# Side-chain replacements in a nanobody against a DUF2251 protein

The target is a DUF2251 domain-containing protein from Bacillota.

Target sequence: MMTKNHESKKELNNFLIDAISPDERWLVIFEDDGETGYLYFCSYNSDNQKYKILDHLWIYNQIKPAIQECNFVNIVWSHDSTKVCLVVDGECWGILDIKIKRKLAAPRKENSIKTIERIKWDNGLTRSDGDELRTI

Starting nanobody, numbered sequentially along the chain: QVKLEESGGGLVQAGGSLRLSCAASGRTFSIFAMGWFRQTPGKERELVAAIRSNNGSTHYADSVKGRFTISRDNAKSTVYLQMNSLKPEDTAVYYCAAFVYFSDDDYWGPGTQVTVSS

Here is the predicted structure of the unmutated complex.
Amino acid sequence: MMTKNHESKKELNNFLIDAISPDERWLVIFEDDGETGYLYFCSYNSDNQKYKILDHLWIYNQIKPAIQECNFVNIVWSHDSTKVCLVVDGECWGILDIKIKRKLAAPRKENSIKTIERIKWDNGLTRSDGDELRTI
Amino acid sequence: QVKLEESGGGLVQAGGSLRLSCAASGRTFSIFAMGWFRQTPGKERELVAAIRSNNGSTHYADSVKGRFTISRDNAKSTVYLQMNSLKPEDTAVYYCAAFVYFSDDDYWGPGTQVTVSS
């Protein structure tokens, strides 16, 4: 999983962002490789900048408009480092809950994601809860 | 496919300051972090400071906290290490490193000598 085909060096289709958990134990990477969107969950060692992919969440295969055309794409961690969400234009598109080891991709079309109060984010997150998820 | 070029090393008296620069070129889009490592003869290379590409968050070795500052120029794929209050123990070859997404390979500069005289 660590290797990607780089033979097409001049193709500029990739979109990559990441976020380290507040406790610095975890790294999450969102990648759109020009077609497919993935959220990768990794262990992380800040002393040597190494990480190891432990799991992934498939978000989409092809989207329209392309991810580069979205206004805001960000990875948001809960303050206790137990939950992390991919937020795209104010909507949660994927959640990893480390405490209970669950992965969720949000249905985008039929589920509006409501504002999350901070206490819900810290204690039992549902998709896109809380003002902190939308400020990015 | 990332190339790193360091500059700014040299000889300085204890208590002095020095600024290292490292410019990255090539596939810089794929870099998630850059940093500085240092090595003295007979010892393993150790991390001095690192900075994240996406949000600029920083990490420092305990031995340099409060004295060294890592920073970056977002437009140029360049990182800097400001070294203040230098001590003879900081004498080492300093290497710039780049860490790329989805690769086991790290990219390293050729190294620049920093010598702190008493």
């Amino acid at each position: 999983m660590m290797t990607k085909n780089h033979e097409s060096k001049k193709e500029l289709n990739n979109f990559l962002i990441d976020a380290i958990s507040p406790d610095e134990r975890w790294l999450v990477i969102f990648e759109d490789d020009g077609e497919t969107g993935y959220l990768y969950f990794c262990s992380y060692n800040s002393d040597n900048q190494k990480y190891k992919i432990l799991d992934h969440l498939w978000i989409y295969n092809q989207i329209k408009p392309a991810i580069q055309e979205c206004n805001f794409v960000n990875i948001v961690w809960s303050h206790d480092s137990t939950k992390v969400c991919l937020v795209v234009d104010g909507e949660c598109w994927g959640i990893l809950d480390i405490k209970i080891k669950r992965k969720l991709a949000a249905p985008r079309k039929e589920n509006s994601i409501k504002t999350i109060e901070r206490i819900k984010w810290d204690n039992g997150l549902t998709r896109s809860d809380g003002d902190e998820l939308r400020t990015i | 496919q990332v190339k790193l070029e360091e500059s700014g090393g040299g000889l300085v008296q204890a208590g002095g300051s020095l600024r290292l620069s490292c410019a990255a070129s090539g596939r810089t889009f794929s870099i998630f972090a850059m940093g500085w490592f240092r090595q003295t003869p007979g010892k393993e290379r150790e991390l001095v400071a690192a900075i994240r590409s996406n949000n600029g968050s920083t990490h420092y070795a305990d031995s340099v906290k409060g004295r060294f500052t890592i920073s970056r120029d977002n437009a140029k794929s360049t990182v800097y290490l400001q070294m203040n209050s230098l001590k003879p123990e900081d004498t080492a070859v300093y290497y710039c490193a780049a860490f790329v997404y989805f690769s086991d390979d790290d990219y390293w500069g050729p190294g620049t000598q920093v010598t702190v005289s008493s």

All structures and binding changes described here are computational predictions, not experimental observations.

## 1. R52K/F99W

The starting nanobody is the first template, the design to beat. Its R52, in CDR2, forms a salt bridge with target D18 and rests against I20, while its F99, in CDR3, contacts target Q49. With R52K/F99W, computed binding goes down sharply, and no reliable binding mode emerges. Lysine may not reproduce arginine's broad contact, or tryptophan may be too bulky.

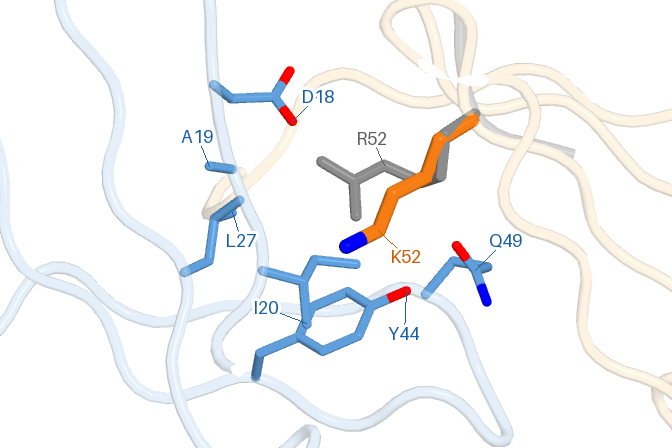
R52K laid onto the template's pose near target D18 and I20, with the old side chain gray, the new one orange and target residues blue. Only one of the repeated predictions is pictured each time, with dashes for its possible hydrogen bonds; the text follows the consensus of the predictions, so the two can differ.

## 2. Y101F/F102Y

In CDR3, Y101 contacts target L16, D18 and I29 and hydrogen-bonds to D18. Its neighbor F102 lies against target L16, I29, E31, Y40 and I53, with a backbone hydrogen bond to Y51. Swapping the two is predicted to be strongly deleterious. The mutant cannot be placed with confidence, suggesting that the location of one hydroxyl matters on this largely nonpolar surface.

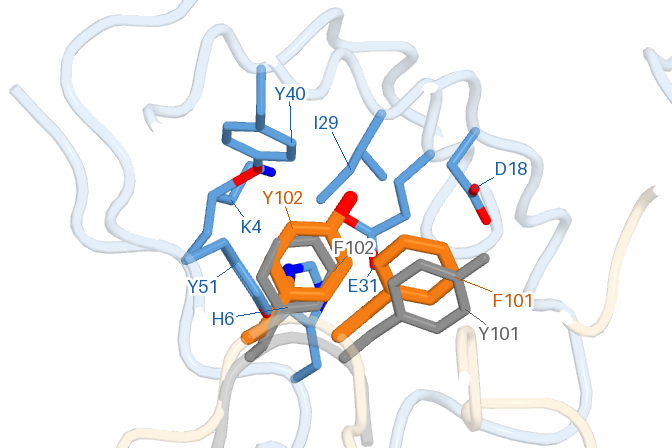
Y101F/F102Y near target D18, I29, E31, Y40 and Y51.

## 3. F29Y/Y101M

This mutant alters F29 in CDR1, which grazes target N14 and L16, and Y101, a hydrogen-bond partner of target D18. The pair is predicted to be neutral, and the template stays. Y29 brushes target L16, while M101 covers target L16, D18 and I29 without the hydrogen bond. Nonpolar contact may therefore matter more than that bond.

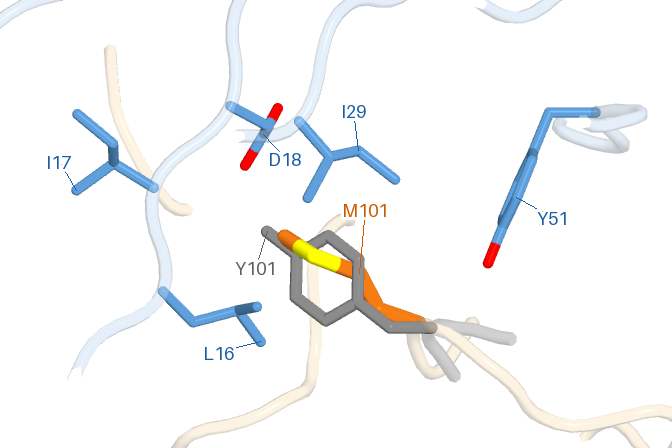
Y101M beside target L16, D18 and I29.

## 4. F32N/R52I

Binder F32 leans on target Y51, and binder R52 pairs with target D18. F32N/R52I is computed to be highly unfavorable, leaving no dependable model of the complex. Losing the aromatic contact, the charge pair or both could be responsible.

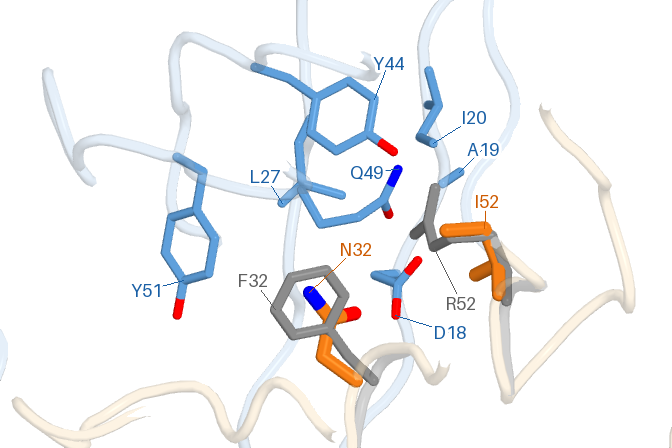
F32N/R52I laid onto the template's pose near target D18, I20 and Y51.

## 5. F99T/D105P

Both replacements fall in CDR3, where F99 meets target Q49 and binder D105 has no lasting partner. Predicted affinity is far lower, and the mutant's position is uncertain. Threonine offers less surface than phenylalanine, and proline may distort the loop.

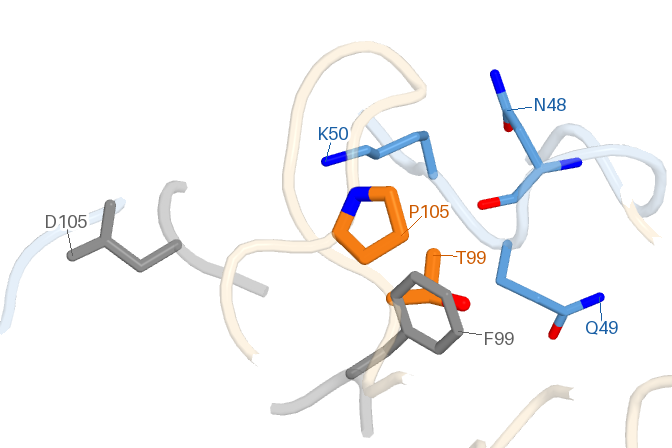
F99T/D105P laid onto the template's pose beside target N48, Q49 and K50.

## 6. A33Y/S103L

Two small binder residues grow: A33, which just reaches target Q49, and S103, which makes no regular contact. The pair is predicted to destabilize the complex greatly. No clear binding mode remains, perhaps because tyrosine crowds the interface or leucine disturbs CDR3.

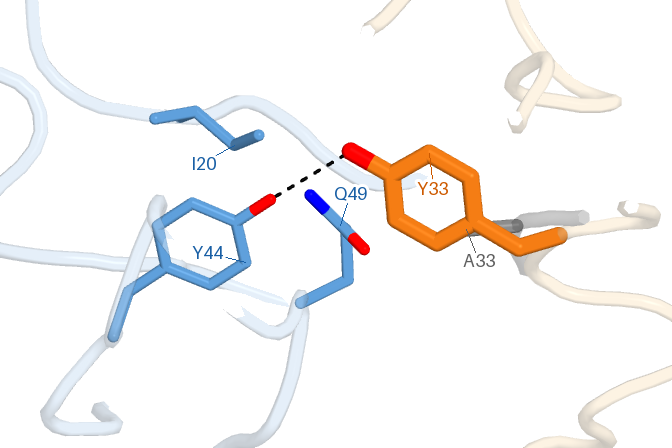
A33Y near target I20, Y44 and Q49.

## 7. R27S/Y101N

Binder R27 has no consistent partner, whereas binder Y101 covers target L16, D18 and I29. With R27S/Y101N, computed binding goes down. S27 also lacks a partner, and N101 still touches target L16 and I29 and hydrogen-bonds to D18. That bond apparently cannot make up for lost nonpolar surface, although R27S may contribute.

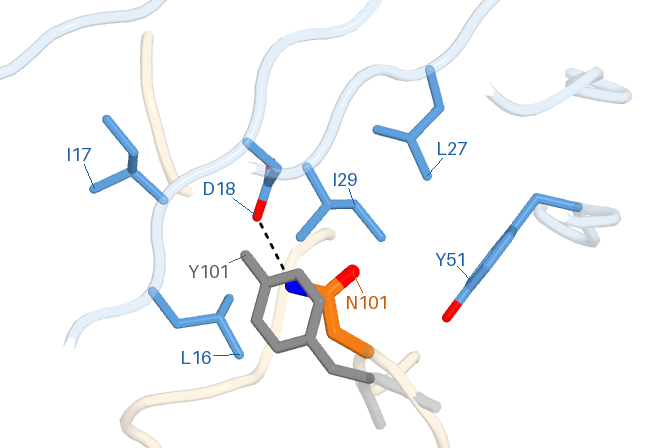
Y101N beside target L16, D18 and I29.

## 8. F102N/D106N

Asparagine replaces both F102, which spans the target's strands around L16, I29 and Y40, and binder D106, which forms a salt bridge with target K50. The result is computed to be very unfavorable, and no trustworthy pose is found. Removing a broad hydrophobic contact along with a charge pair is the likely cause.

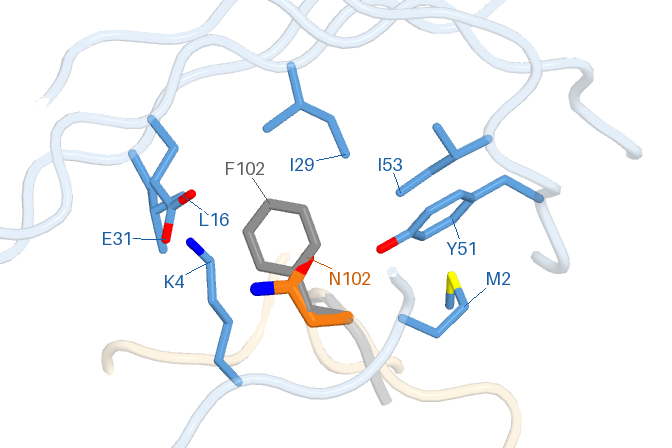
F102N laid onto the template's pose near target L16, I29, E31 and I53.

## 9. R52V/Y101D

Binder R52 and Y101 both engage target D18. Predicted affinity is much lower for R52V/Y101D, whose placement is unresolved. The replacements remove a positive charge and add a negative one near the target's carboxylate, so repulsion is plausible.

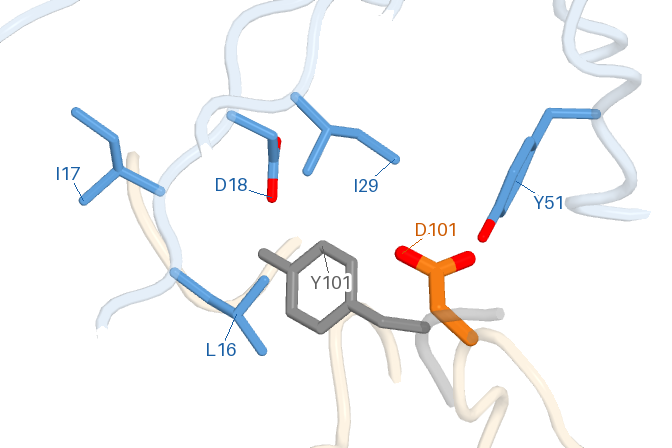
Y101D laid onto the template's pose beside target L16, D18 and I29.

## 10. S30R/Y101F

The template is still the starting nanobody, whose S30 makes no stable contact and whose Y101 hydrogen-bonds to target D18. S30R/Y101F is predicted to be beneficial and becomes the template.

The pose shifts, and R30 forms a salt bridge with target E31. F101 loses the hydrogen bond but adds target L27 and Y51 to its contacts, while binder F32 reaches target Q49. Both the charge pair and the less polar ring may help. Mutant 2 also carries Y101F, which casts suspicion on F102Y there.

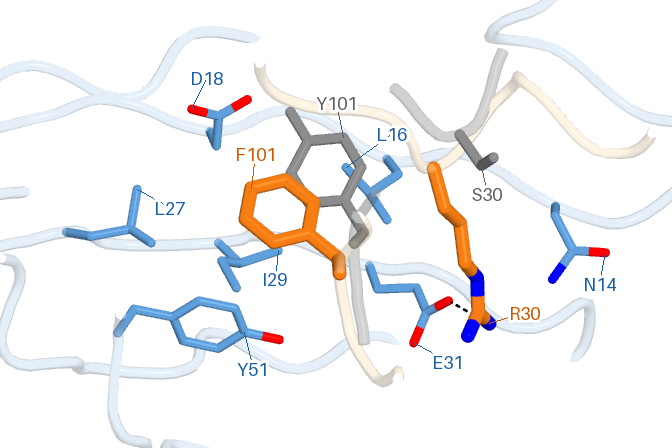
S30R/Y101F near target L16, D18, L27, I29, E31 and Y51.

## 11. F29S/A33S

In the new template's CDR1, F29 rests on target N14 and L16, and A33 on target Q49. With serine at both positions, computed binding goes up, and this mutant becomes the template.

S29 has no lasting contact, but S33 hydrogen-bonds to target Q49. Binder F37 now meets target N48, and binder D106 sits against target K50. Binder F32 and F101 lose target Q49 and L27, respectively. A small hydroxyl group suits a glutamine amide and may explain the gain, though neither replacement is tested alone.

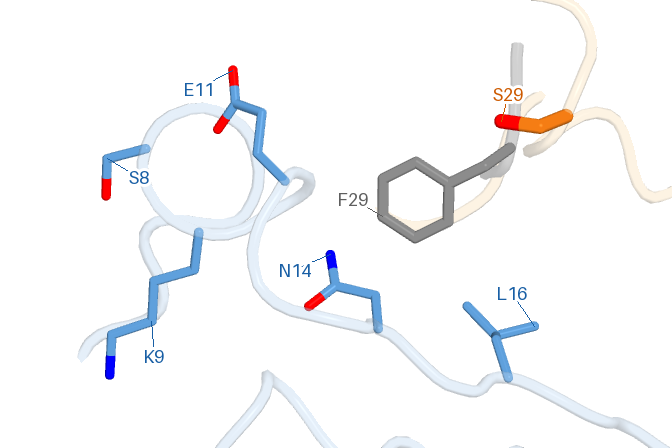
F29S near target N14 and L16.

## 12. R52Y/F101Y

Tyrosine replaces both R52, the salt-bridge partner of target D18, and F101, which contacts target L16, D18, I29 and Y51. Predicted affinity is lower, so the template is kept.

Y52 touches target I20 and Y44 and hydrogen-bonds to the latter. Y101 regains its bond to target D18 but leaves Y51. Binder N54 loses a hydrogen bond to target D18, and binder D106 loses its packing against target K50. The new bonds seem insufficient to offset these losses and the missing salt bridge.

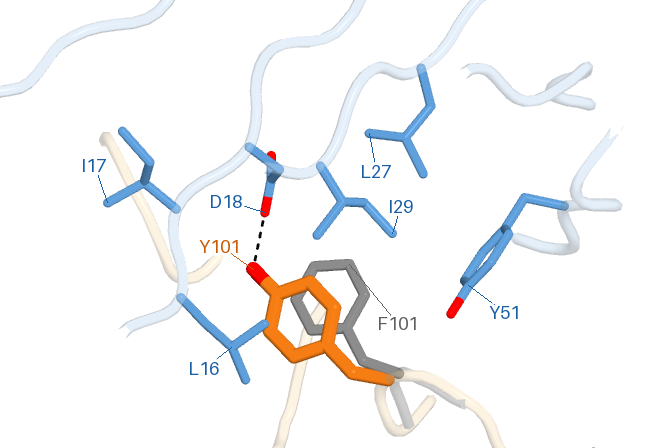
F101Y beside target L16, D18, I29 and Y51.

## 13. S29F/F99T

Binder S29, which lacks a partner, reverts to phenylalanine, while F99, lying against target Q49 and K50, becomes threonine. The combination is predicted to be strongly deleterious and yields no convincing pose. Mutant 5 shares F99T and fares similarly, pointing to the lost ring as the likelier cause.

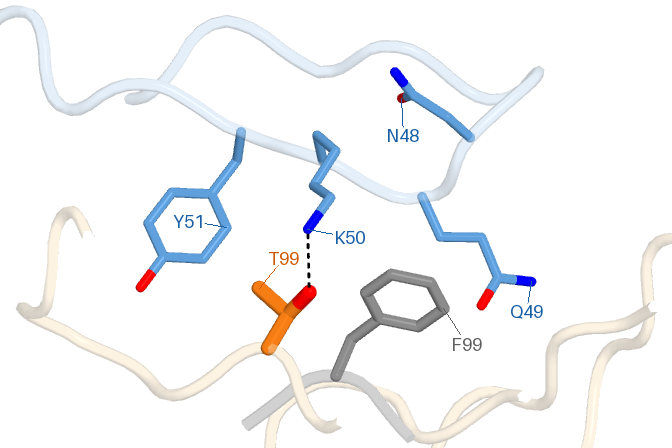
F99T beside target N48, Q49, K50 and Y51.

## 14. N54Y/F99Y

In CDR2, N54 hydrogen-bonds to both the backbone and side chain of target D18, while binder F99 contacts target Q49 and K50. With tyrosine at both positions, computed binding goes down steeply.

Y54 instead touches target I17 and bonds to the backbone of target V73. Y99 keeps target Q49 but not K50. Binder R30, F37 and L47 lose their packing against target L16, N48 and D47, respectively. The larger side chains may nudge the nanobody out of position.

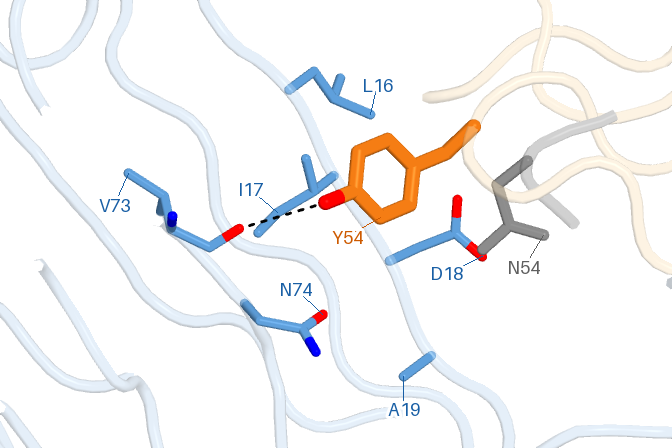
N54Y near target I17, D18 and V73.

## 15. S33D/F101Y

Binder S33 hydrogen-bonds to target Q49, and binder F101 covers the patch around target L16 and I29. S33D/F101Y is predicted to destabilize the complex severely, leaving its geometry uncertain. F101Y accompanies a smaller loss in mutant 12, so a charge at the possibly cramped position 33 may add to the damage.

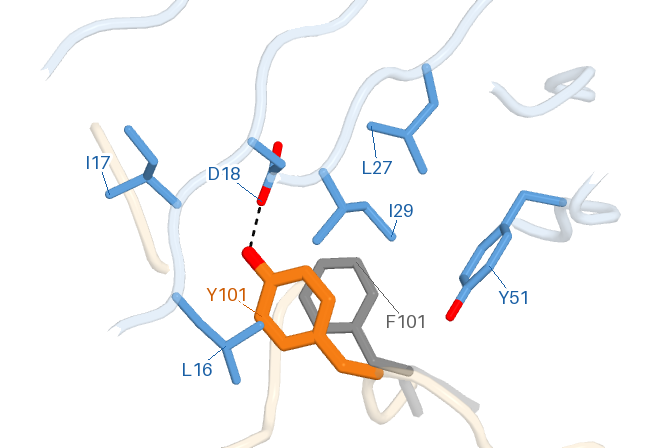
F101Y among target L16, D18, L27, I29 and Y51.

## What the target wants from a binder

The best design is mutant 11, which carries F29S/S30R/A33S/Y101F. Its predicted affinity is far higher than the starting nanobody's, and its interface is modelled with moderate confidence.

Final sequence: QVKLEESGGGLVQAGGSLRLSCAASGRTSRIFSMGWFRQTPGKERELVAAIRSNNGSTHYADSVKGRFTISRDNAKSTVYLQMNSLKPEDTAVYYCAAFVFFSDDDYWGPGTQVTVSS

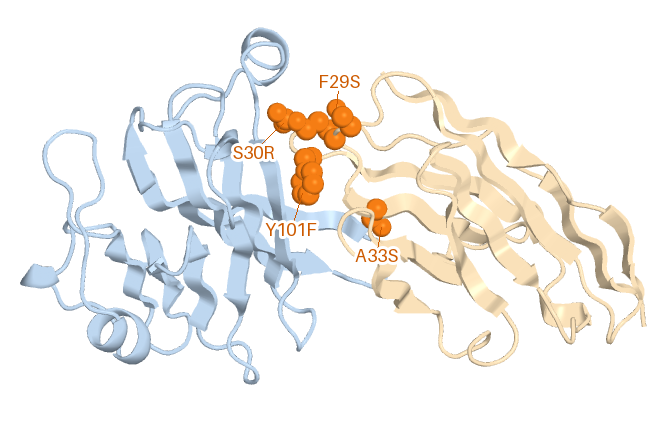
The final complex, with the target pale blue, the binder pale orange and side chains that differ from the start as orange spheres.

Because every mutant carries two replacements, preferences at single positions are inferences. The predictions favor a hydrophobic center, with phenylalanines at binder positions 101 and 102 covering the target's strands around L16 and I29. Binder F32 adds a ring against target Y51, and binder F99 another against target Q49 and K50.

Around this center, they favor complementary charges: binder R30 for target E31, R52 for target D18 and D106 for target K50. Compact, uncharged residues supply hydrogen bonds, S33 to target Q49 and N54 to target D18. Binder F37, L47 and H59 meet the target's S46–N48 loop, although no mutant tests them.

The predictions argue against replacing binder R52, adding polarity at 102, placing small polar or acidic residues at 101, or changing the ring at 99. They also disfavor bulk at 33 or 54 and negative charge at 33.